Client: My target is a HEPN domain-containing protein from Methanobrevibacter, possibly just one domain of it. The site combines a helical face with a strand and loops near the N-terminus.

The target sequence is: MEDIEEYEMGLPNGVGEAMLAHAIEKFDVKLEHSEFGPKLVGSYDELAKAKQFLADAIAERLKELEG

The starting antibody Fv is: VH: EVQLVESGGGLVQPGGSLRLSCAASGFTFSHFQMNWVRQAPGKGLEWVGEIKPKVLGSTTHYAESVKGRFTISRDDSKNSLYLQMNSLKTEDTAVYYCARERDPYIISNDPRWYEGPWGQGTTVTVSS VL: DIVMTQTPLSLSVTPGQPASISCKSSQSLVNIGGITLLNWVLQKPGQSPQRLIYEVSKRDSGVPDRFSGSGSGTDFTLKISRVEAEDVGVYYCMQTLEGLTFGQGTKLEIK

Predicted starting complex, target first:
């Protein structure tokens, strides 16, 4: 058990269901639900990658809406 | 105990070069963004630049005043942060600090994750 | 660049009395996840900087509860409920949204 190595993050604003499903598929992170909304749980490296993936996906979606 | 220790400061002539080091201990160094901050004599604090964690590609960003002259790097296997300073100017005279920065989105049950340590600083004097 | 403006730049306080320092940012310090990235840093005479407060109002470990931070968006305040002699130094607000930018500093002295 590696409690010190297990990390959590909340979701950035603008994350859709498809984006979230893709992040869970690509990275070794788990979706958990809390009284403050959904969160991702996993190792630091996997969460950091998932965060960057979601940020990039949000930015791409915003470009599509502009165009 | 989370600690940061800067070294490598000294006296150098304008146009010269100097390499600063920051030794980290007490935490998983590779998980943290690192910053260099400086303080000229009698002045306030000024950001020099940053380097992202390894998982984010260790990308760097710099204050405009040092861009093109300073290079930040890290060696995660040695828990060390570096600042290579080239083409030094008298206005680069300062105490240089390293500081770690956690990702605000990520939550840990380790209370040391939330500590905001600064090193003791190392002095660079650029003078003829 | 995000500009941080502190007032006052100097403050002289009788021990036991309150002190208040204002910091204004040129743009919102709220990131995409709703976290406000405003910190307060103290540099005591002859020492390196030490962080007191992060995320507007969260005290670092070992910081006395007489220090409190508040604010939102672009307007922030650090309060010391009862100033003690050990509180002398220069206080900086600092943002971490885009690089690090510091206020000019507020020098706190005891009179």
């Amino acid at each position: 058990m590696e409690d010190i190595e297990e990390y959590e993050m909340g979701l950035p604003n603008g994350v859709g269901e498809a984006m979230l499903a893709h992040a869970i598929e690509k990275f070794d992170v788990k979706l958990e639900h809390s009284e403050f909304g959904p969160k991702l749980v996993g190792s630091y490296d996997e969460l950091a990658k998932a965060k960057q993936f979601l940020a990039d996906a949000i930015a791409e979606r915003l470009k599509e809406l502009e165009g | 105990e989370v600690q940061l220790v800067e070294s490598g400061g000294g006296l150098v002539q304008p146009g010269g070069s100097l390499r600063l080091s920051c030794a980290a201990s007490g935490f998983t160094f590779s998980h943290f963004q690192m910053n260099w901050v400086r303080q000229a004599p009698g002045k306030g604090l000024e950001w020099v630049g940053e380097i992202k964690p390894k998982v984010l590609g260790s990308t760097t960003h710099y204050a405009e005043s040092v861009k093109g002259r300073f290079t930040i790097s890290r060696d995660d296997s040695k828990n060390s942060l570096y600042l290579q300073m080239n083409s030094l100017k008298t206005e680069d005279t300062a105490v240089y600090y390293c500081a770690r920065e956690r990702d605000p989105y990520i939550i840990s049950n380790d209370p040391r994750w939330y500590e905001g340590p600064w090193g003791q600083g190392t002095t660079v004097t650029v003078s003829s | 660049d995000i500009v941080m403006t502190q007032t006052p730049l100097s403050l002289s306080v009788t021990p036991g009395q309150p002190a208040s320092i204002s910091c204004k940012s040129s743009q919102s310090l709220v990131n995409i996840g709703g976290i406000t990235l405003l910190n307060w840093v103290l540099q005591k005479p002859g020492q390196s900087p030490q962080r007191l407060i992060y995320e507007v109002s969260k005290r670092d470990s070992g910081v006395p509860d007489r220090f409190s931070g508040s604010g939102s968006g672009t307007d922030f305040t650090l309060k010391i409920s009862r100033v003690e002699a050990e509180d002398v130094g220069v206080y900086y607000c600092m943002q971490t949204l885009e690089g690090l930018t510091f206020g000019q500093g507020t020098k706190l002295e005891i009179k």

Consultant: The structures and outcomes here are predictions, so experiments might disagree. Numbering runs sequentially along each chain. Binder residues are marked heavy or light, and the rest are the target's. Each candidate is compared with the reference, the best design so far.

Client: Heavy S108 in CDR-H3 rests against Y7. Would the Fv bind better or worse after heavy S108→D?

Consultant: Worse, by prediction, so serine stays. No reliable pose emerges; a charge may be unwelcome beside that aromatic ring.

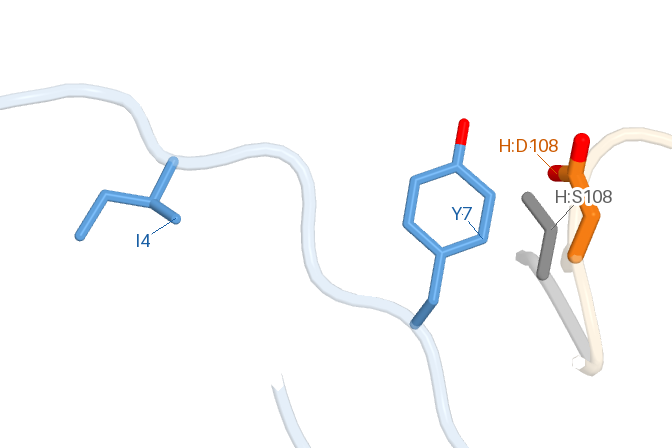
Heavy S108→D is shown near I4 and Y7, with the old side chain gray, the new one orange and target residues blue. Throughout, dashed lines are the polar contacts of just the one model drawn; the description keeps to bonds found in a majority of the models.

Client: Heavy T28 in CDR-H1 grazes E5, and heavy L56 in CDR-H2 grazes A48 and Q52. Does heavy T28→Y + heavy L56→M gain or lose affinity?

Consultant: It gains predicted affinity and becomes the reference. The tyrosine lies against M1 and D3, heavy H31 also reaches D3, and the methionine only brushes Q52. The added packing may help, but neither substitution is isolated.

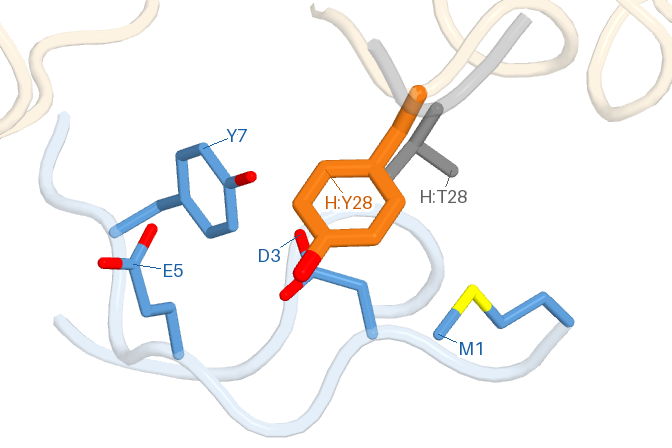
Heavy T28→Y is shown with M1, D3, E5 and Y7.

Client: Heavy D103 in CDR-H3 forms a salt bridge with K51. How would heavy D103→I change engagement?

Consultant: It greatly weakens modelled engagement, leaving no dependable pose. Isoleucine cannot pair with the lysine's charge, which probably explains the loss.

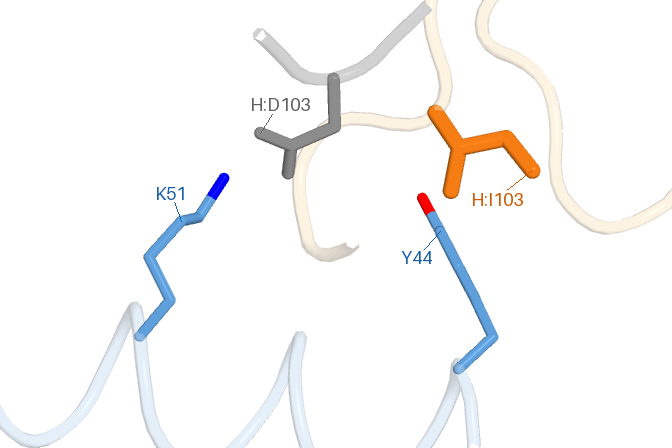
Heavy D103→I is overlaid on the reference pose by Y44 and K51.

Client: Heavy V55 in CDR-H2 touches A48. Heavy I107 in CDR-H3 packs against E8, and their backbones hydrogen-bond. What happens to affinity with heavy V55→I + heavy I107→P?

Consultant: Predicted affinity falls sharply, and the pose is uncertain. Proline lacks a backbone NH and could disrupt strand pairing, while isoleucine adds bulk by the helix. Either could be responsible.

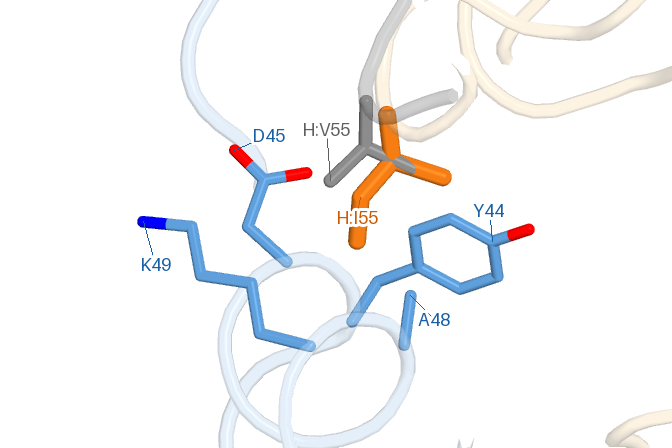
Heavy V55→I is overlaid on the reference pose by Y44, D45, A48 and K49.

Client: Heavy Y105 in CDR-H3 leans on K51. Is binding better or worse after heavy Y105→R?

Consultant: Far worse in the prediction, with no trustworthy pose. Arginine plausibly brings a repelling positive charge beside K51.

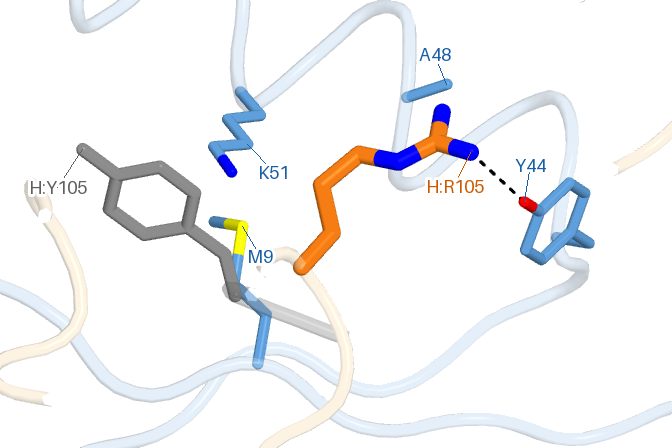
Heavy Y105→R is shown with M9, Y44, A48 and K51.

Client: Heavy H31 in CDR-H1 touches D3 and Y44, with a backbone hydrogen bond to Y44. Does heavy H31→M gain or lose affinity?

Consultant: It loses a great deal of computed affinity and cannot be placed reliably. A flexible methionine may support that region less well than the compact histidine ring.

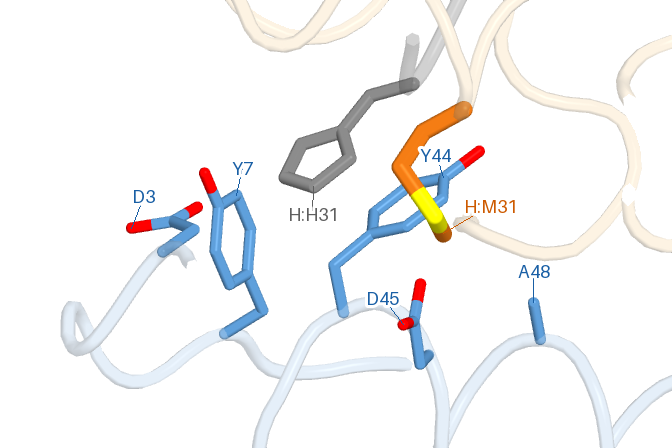
Heavy H31→M is overlaid on the reference pose by D3, Y7, Y44, D45 and A48.

Client: Back to heavy V55, against A48. How would heavy V55→I alone change engagement?

Consultant: It severely weakens predicted engagement, again without a settled pose. The fit against the helix seems sensitive to shape. This substitution could account for the earlier pair's loss, so the proline's own effect remains unknown.

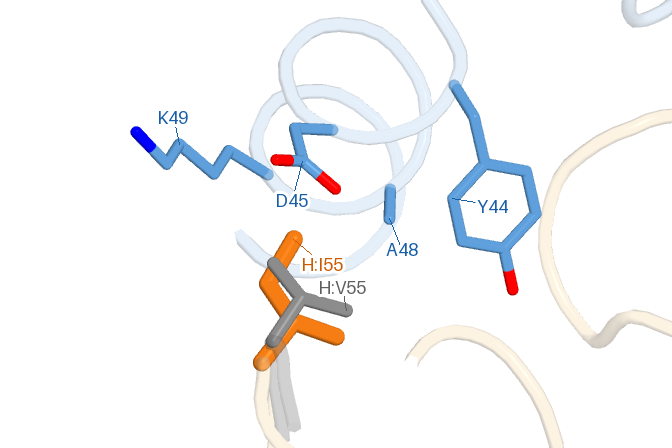
Heavy V55→I alone is overlaid on the reference pose by Y44, D45, A48 and K49.

Client: Heavy Y28 contacts M1 and D3, and heavy I107 pairs with E8. What happens with heavy Y28→T + heavy I107→T?

Consultant: Expected affinity holds steady, and the reference stays. Heavy T107 keeps the backbone pairing and adds a hydrogen bond to E8's backbone. Heavy T28 has no lasting contact, heavy H31 leaves D3, and light I32 loses its backbone pairing with N13. Gains and losses may cancel.

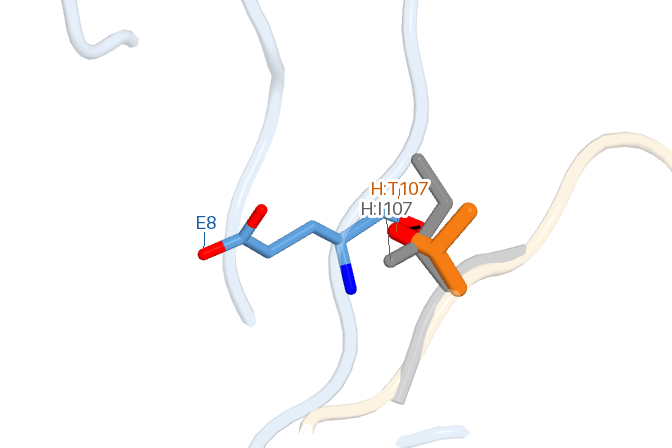
Heavy I107→T is shown with E8.

Client: Heavy W113 in CDR-H3 lies against Y7 and Y44. Would binding be better or worse after heavy W113→D?

Consultant: Better, as modelled, making this the reference. Aspartate hardly reaches Y7, but heavy V55 gains D45 and heavy I106 gains A48, while heavy Y28 and heavy H31 lose D3. Removing the bulky ring may let the loops settle against the helix.

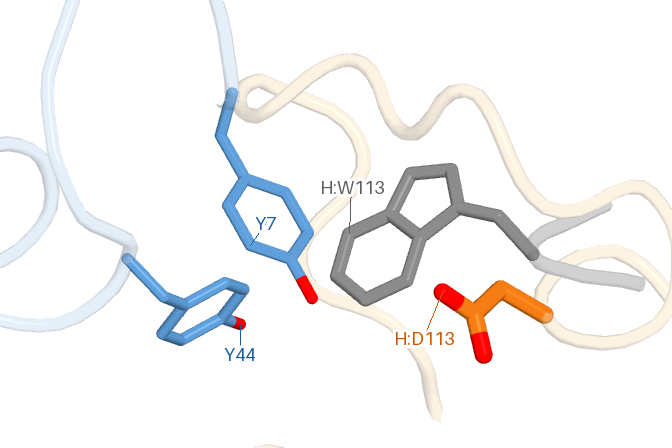
Heavy W113→D is shown with Y7 and Y44.

Client: Light I32 in CDR-L1 touches I58 and has a backbone hydrogen bond to N13. Does light I32→L gain or lose affinity?

Consultant: Neither; predicted affinity is conserved, and isoleucine stays. Leucine pairs backbones with N13 and contacts A55 and I58, suggesting that either hydrophobic shape fits.

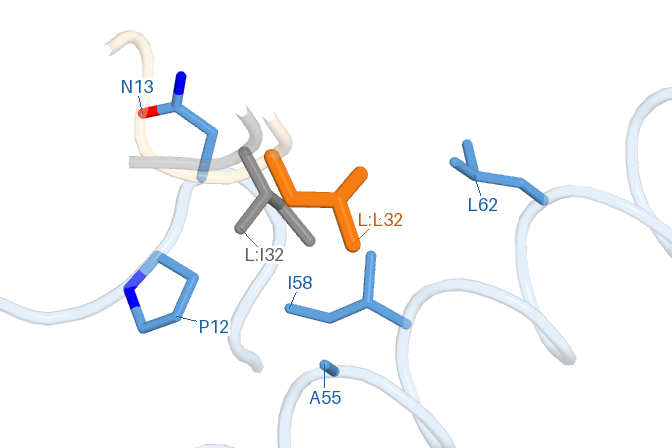
Light I32→L is shown with P12, N13, A55, I58 and L62.

Client: Heavy I106 in CDR-H3 nestles among Y7, Y44, L47 and A48. How would heavy I106→V change engagement?

Consultant: It weakens computed engagement drastically, with no convincing pose. Valine is one carbon smaller and probably underfills this hydrophobic patch between strand and helix.

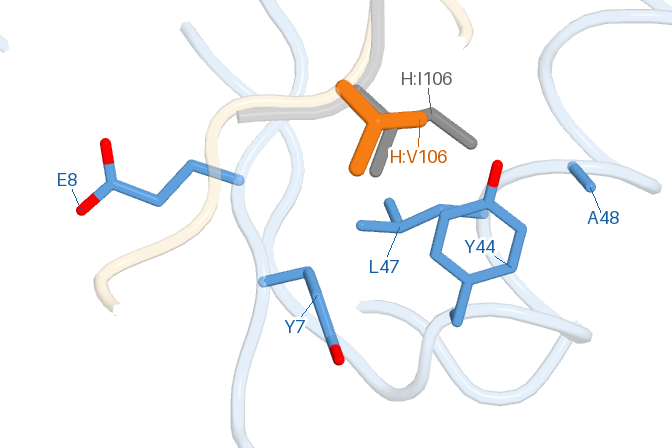
Heavy I106→V is shown with Y7, E8, Y44, L47 and A48.

Client: Heavy V55 now touches D45, A48 and K49. What happens to affinity with heavy V55→Y?

Consultant: Predicted affinity falls. Tyrosine hydrogen-bonds to Y44 and contacts Y44 and A48, but gives up D45 and K49. Both larger replacements appear to fit less well than valine, though the penalty does not simply follow size.

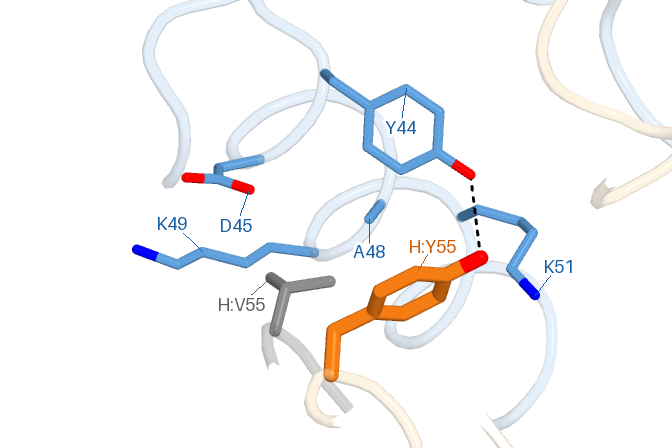
Heavy V55→Y is shown with Y44, D45, A48, K49 and K51.

Client: Heavy Y105 now rests on P12 and K51. Is binding better or worse after heavy Y105→D?

Consultant: Better, by prediction, and this candidate becomes the reference. Aspartate forms a salt bridge with K51 alongside heavy D103. Charge matching would explain both this gain and the loss with arginine.

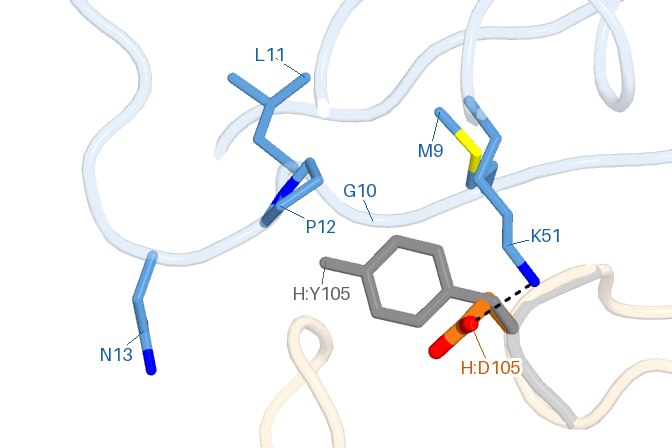
Heavy Y105→D is shown with M9, G10, L11, P12, N13 and K51.

Client: Heavy D103 still bridges to K51. Does heavy D103→K gain or lose affinity?

Consultant: It loses modelled affinity by a wide margin, and no clear pose remains. Attraction presumably becomes repulsion, which the neighboring aspartate cannot offset.

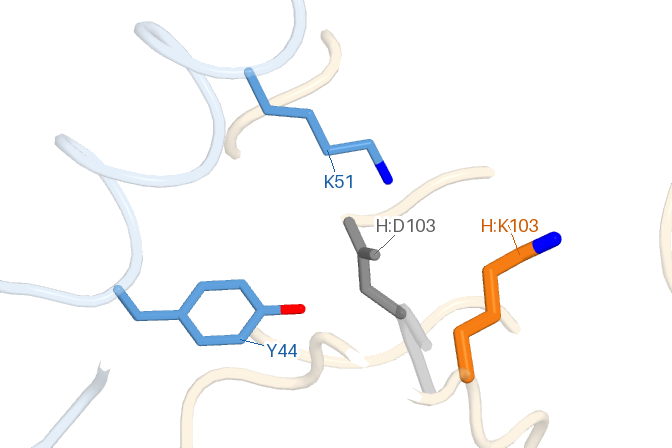
Heavy D103→K is overlaid on the reference pose by Y44 and K51.

Client: Heavy D105 makes the other bridge to K51. How would heavy D105→S change engagement?

Consultant: It weakens predicted engagement. Serine still touches K51 and hydrogen-bonds to it, but heavy V55 loses D45 and K49, and heavy M56 loses Q52. A neutral hydrogen bond seems a poorer match than a charge pair.

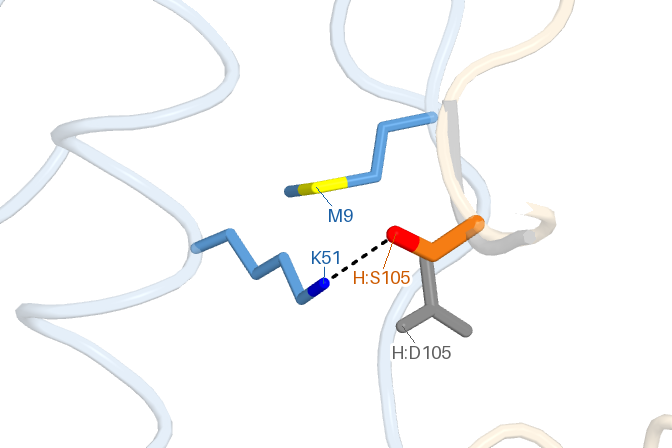
Heavy D105→S is shown with M9 and K51.

Client: Heavy H31 now contacts Y7 and Y44, keeping its backbone bond, while heavy N109 in CDR-H3 skims E6. What happens with heavy H31→M + heavy N109→K?

Consultant: Computed affinity falls, and the pose shifts. Methionine keeps the Y44 bond and touches Y44 and D45. Lysine pairs backbones with E6, contacts E6, E8 and V41, and forms a salt bridge with E32. Heavy F32 and heavy R102 reach Y44, but heavy V55 trades D45 and A48 for Q52, which heavy M56 loses. Disturbed helix packing may outweigh the additions, though the two substitutions' shares are unclear.

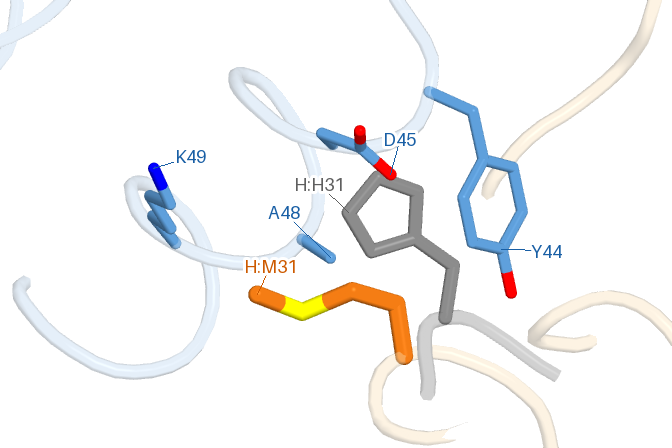
Heavy H31→M is shown by Y44, D45, A48 and K49, with the old binder overlaid on the new pose.

Client: Heavy S108 still sits against Y7. Would binding be better or worse after heavy S108→F?

Consultant: Worse, the prediction suggests. Phenylalanine touches both Y7 and Y44, so contacts alone don't explain it. Given the aspartate result, this position may prefer something small and neutral.

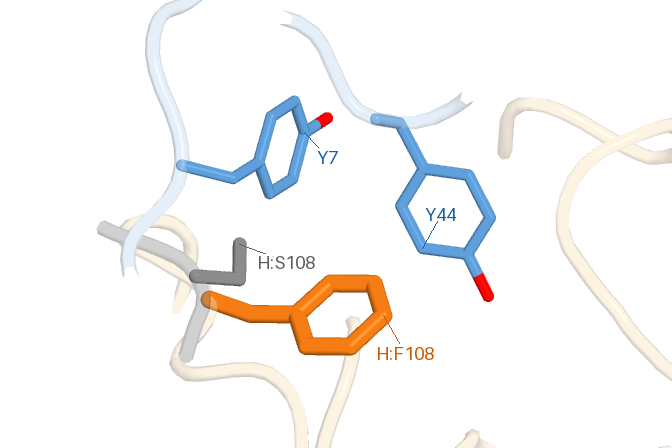
Heavy S108→F is shown with Y7 and Y44.

Client: Which design ranks highest overall?

Consultant: The one carrying heavy T28→Y + heavy L56→M + heavy Y105→D + heavy W113→D. It is predicted to bind far better than the start, with a confidently modelled interface.

Its sequence is: VH: EVQLVESGGGLVQPGGSLRLSCAASGFYFSHFQMNWVRQAPGKGLEWVGEIKPKVMGSTTHYAESVKGRFTISRDDSKNSLYLQMNSLKTEDTAVYYCARERDPDIISNDPRDYEGPWGQGTTVTVSS VL: DIVMTQTPLSLSVTPGQPASISCKSSQSLVNIGGITLLNWVLQKPGQSPQRLIYEVSKRDSGVPDRFSGSGSGTDFTLKISRVEAEDVGVYYCMQTLEGLTFGQGTKLEIK

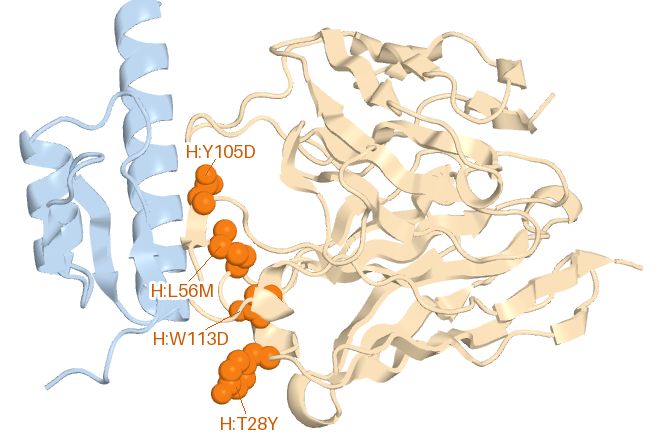
The final complex shows the target in pale blue and the binder in pale orange, with side chains that differ from the start as orange spheres.

Client: What does this target want from a binder?

Consultant: The predictions favor aspartates at heavy 103 and 105 around K51, isoleucine at heavy 106 between strand and helix, valine at heavy 55 against A48, histidine at heavy 31 by Y44, and a small serine at heavy 108 by Y7. Heavy 107 and light 32 supply backbone bonds to E8 and N13 and seem to allow some side-chain variation. At heavy 113, aspartate is favored over tryptophan despite touching less.

They argue against positive charge or the loss of either acid near K51, shortening heavy 106, methionine at heavy 31, and enlarging heavy 55 or heavy 108.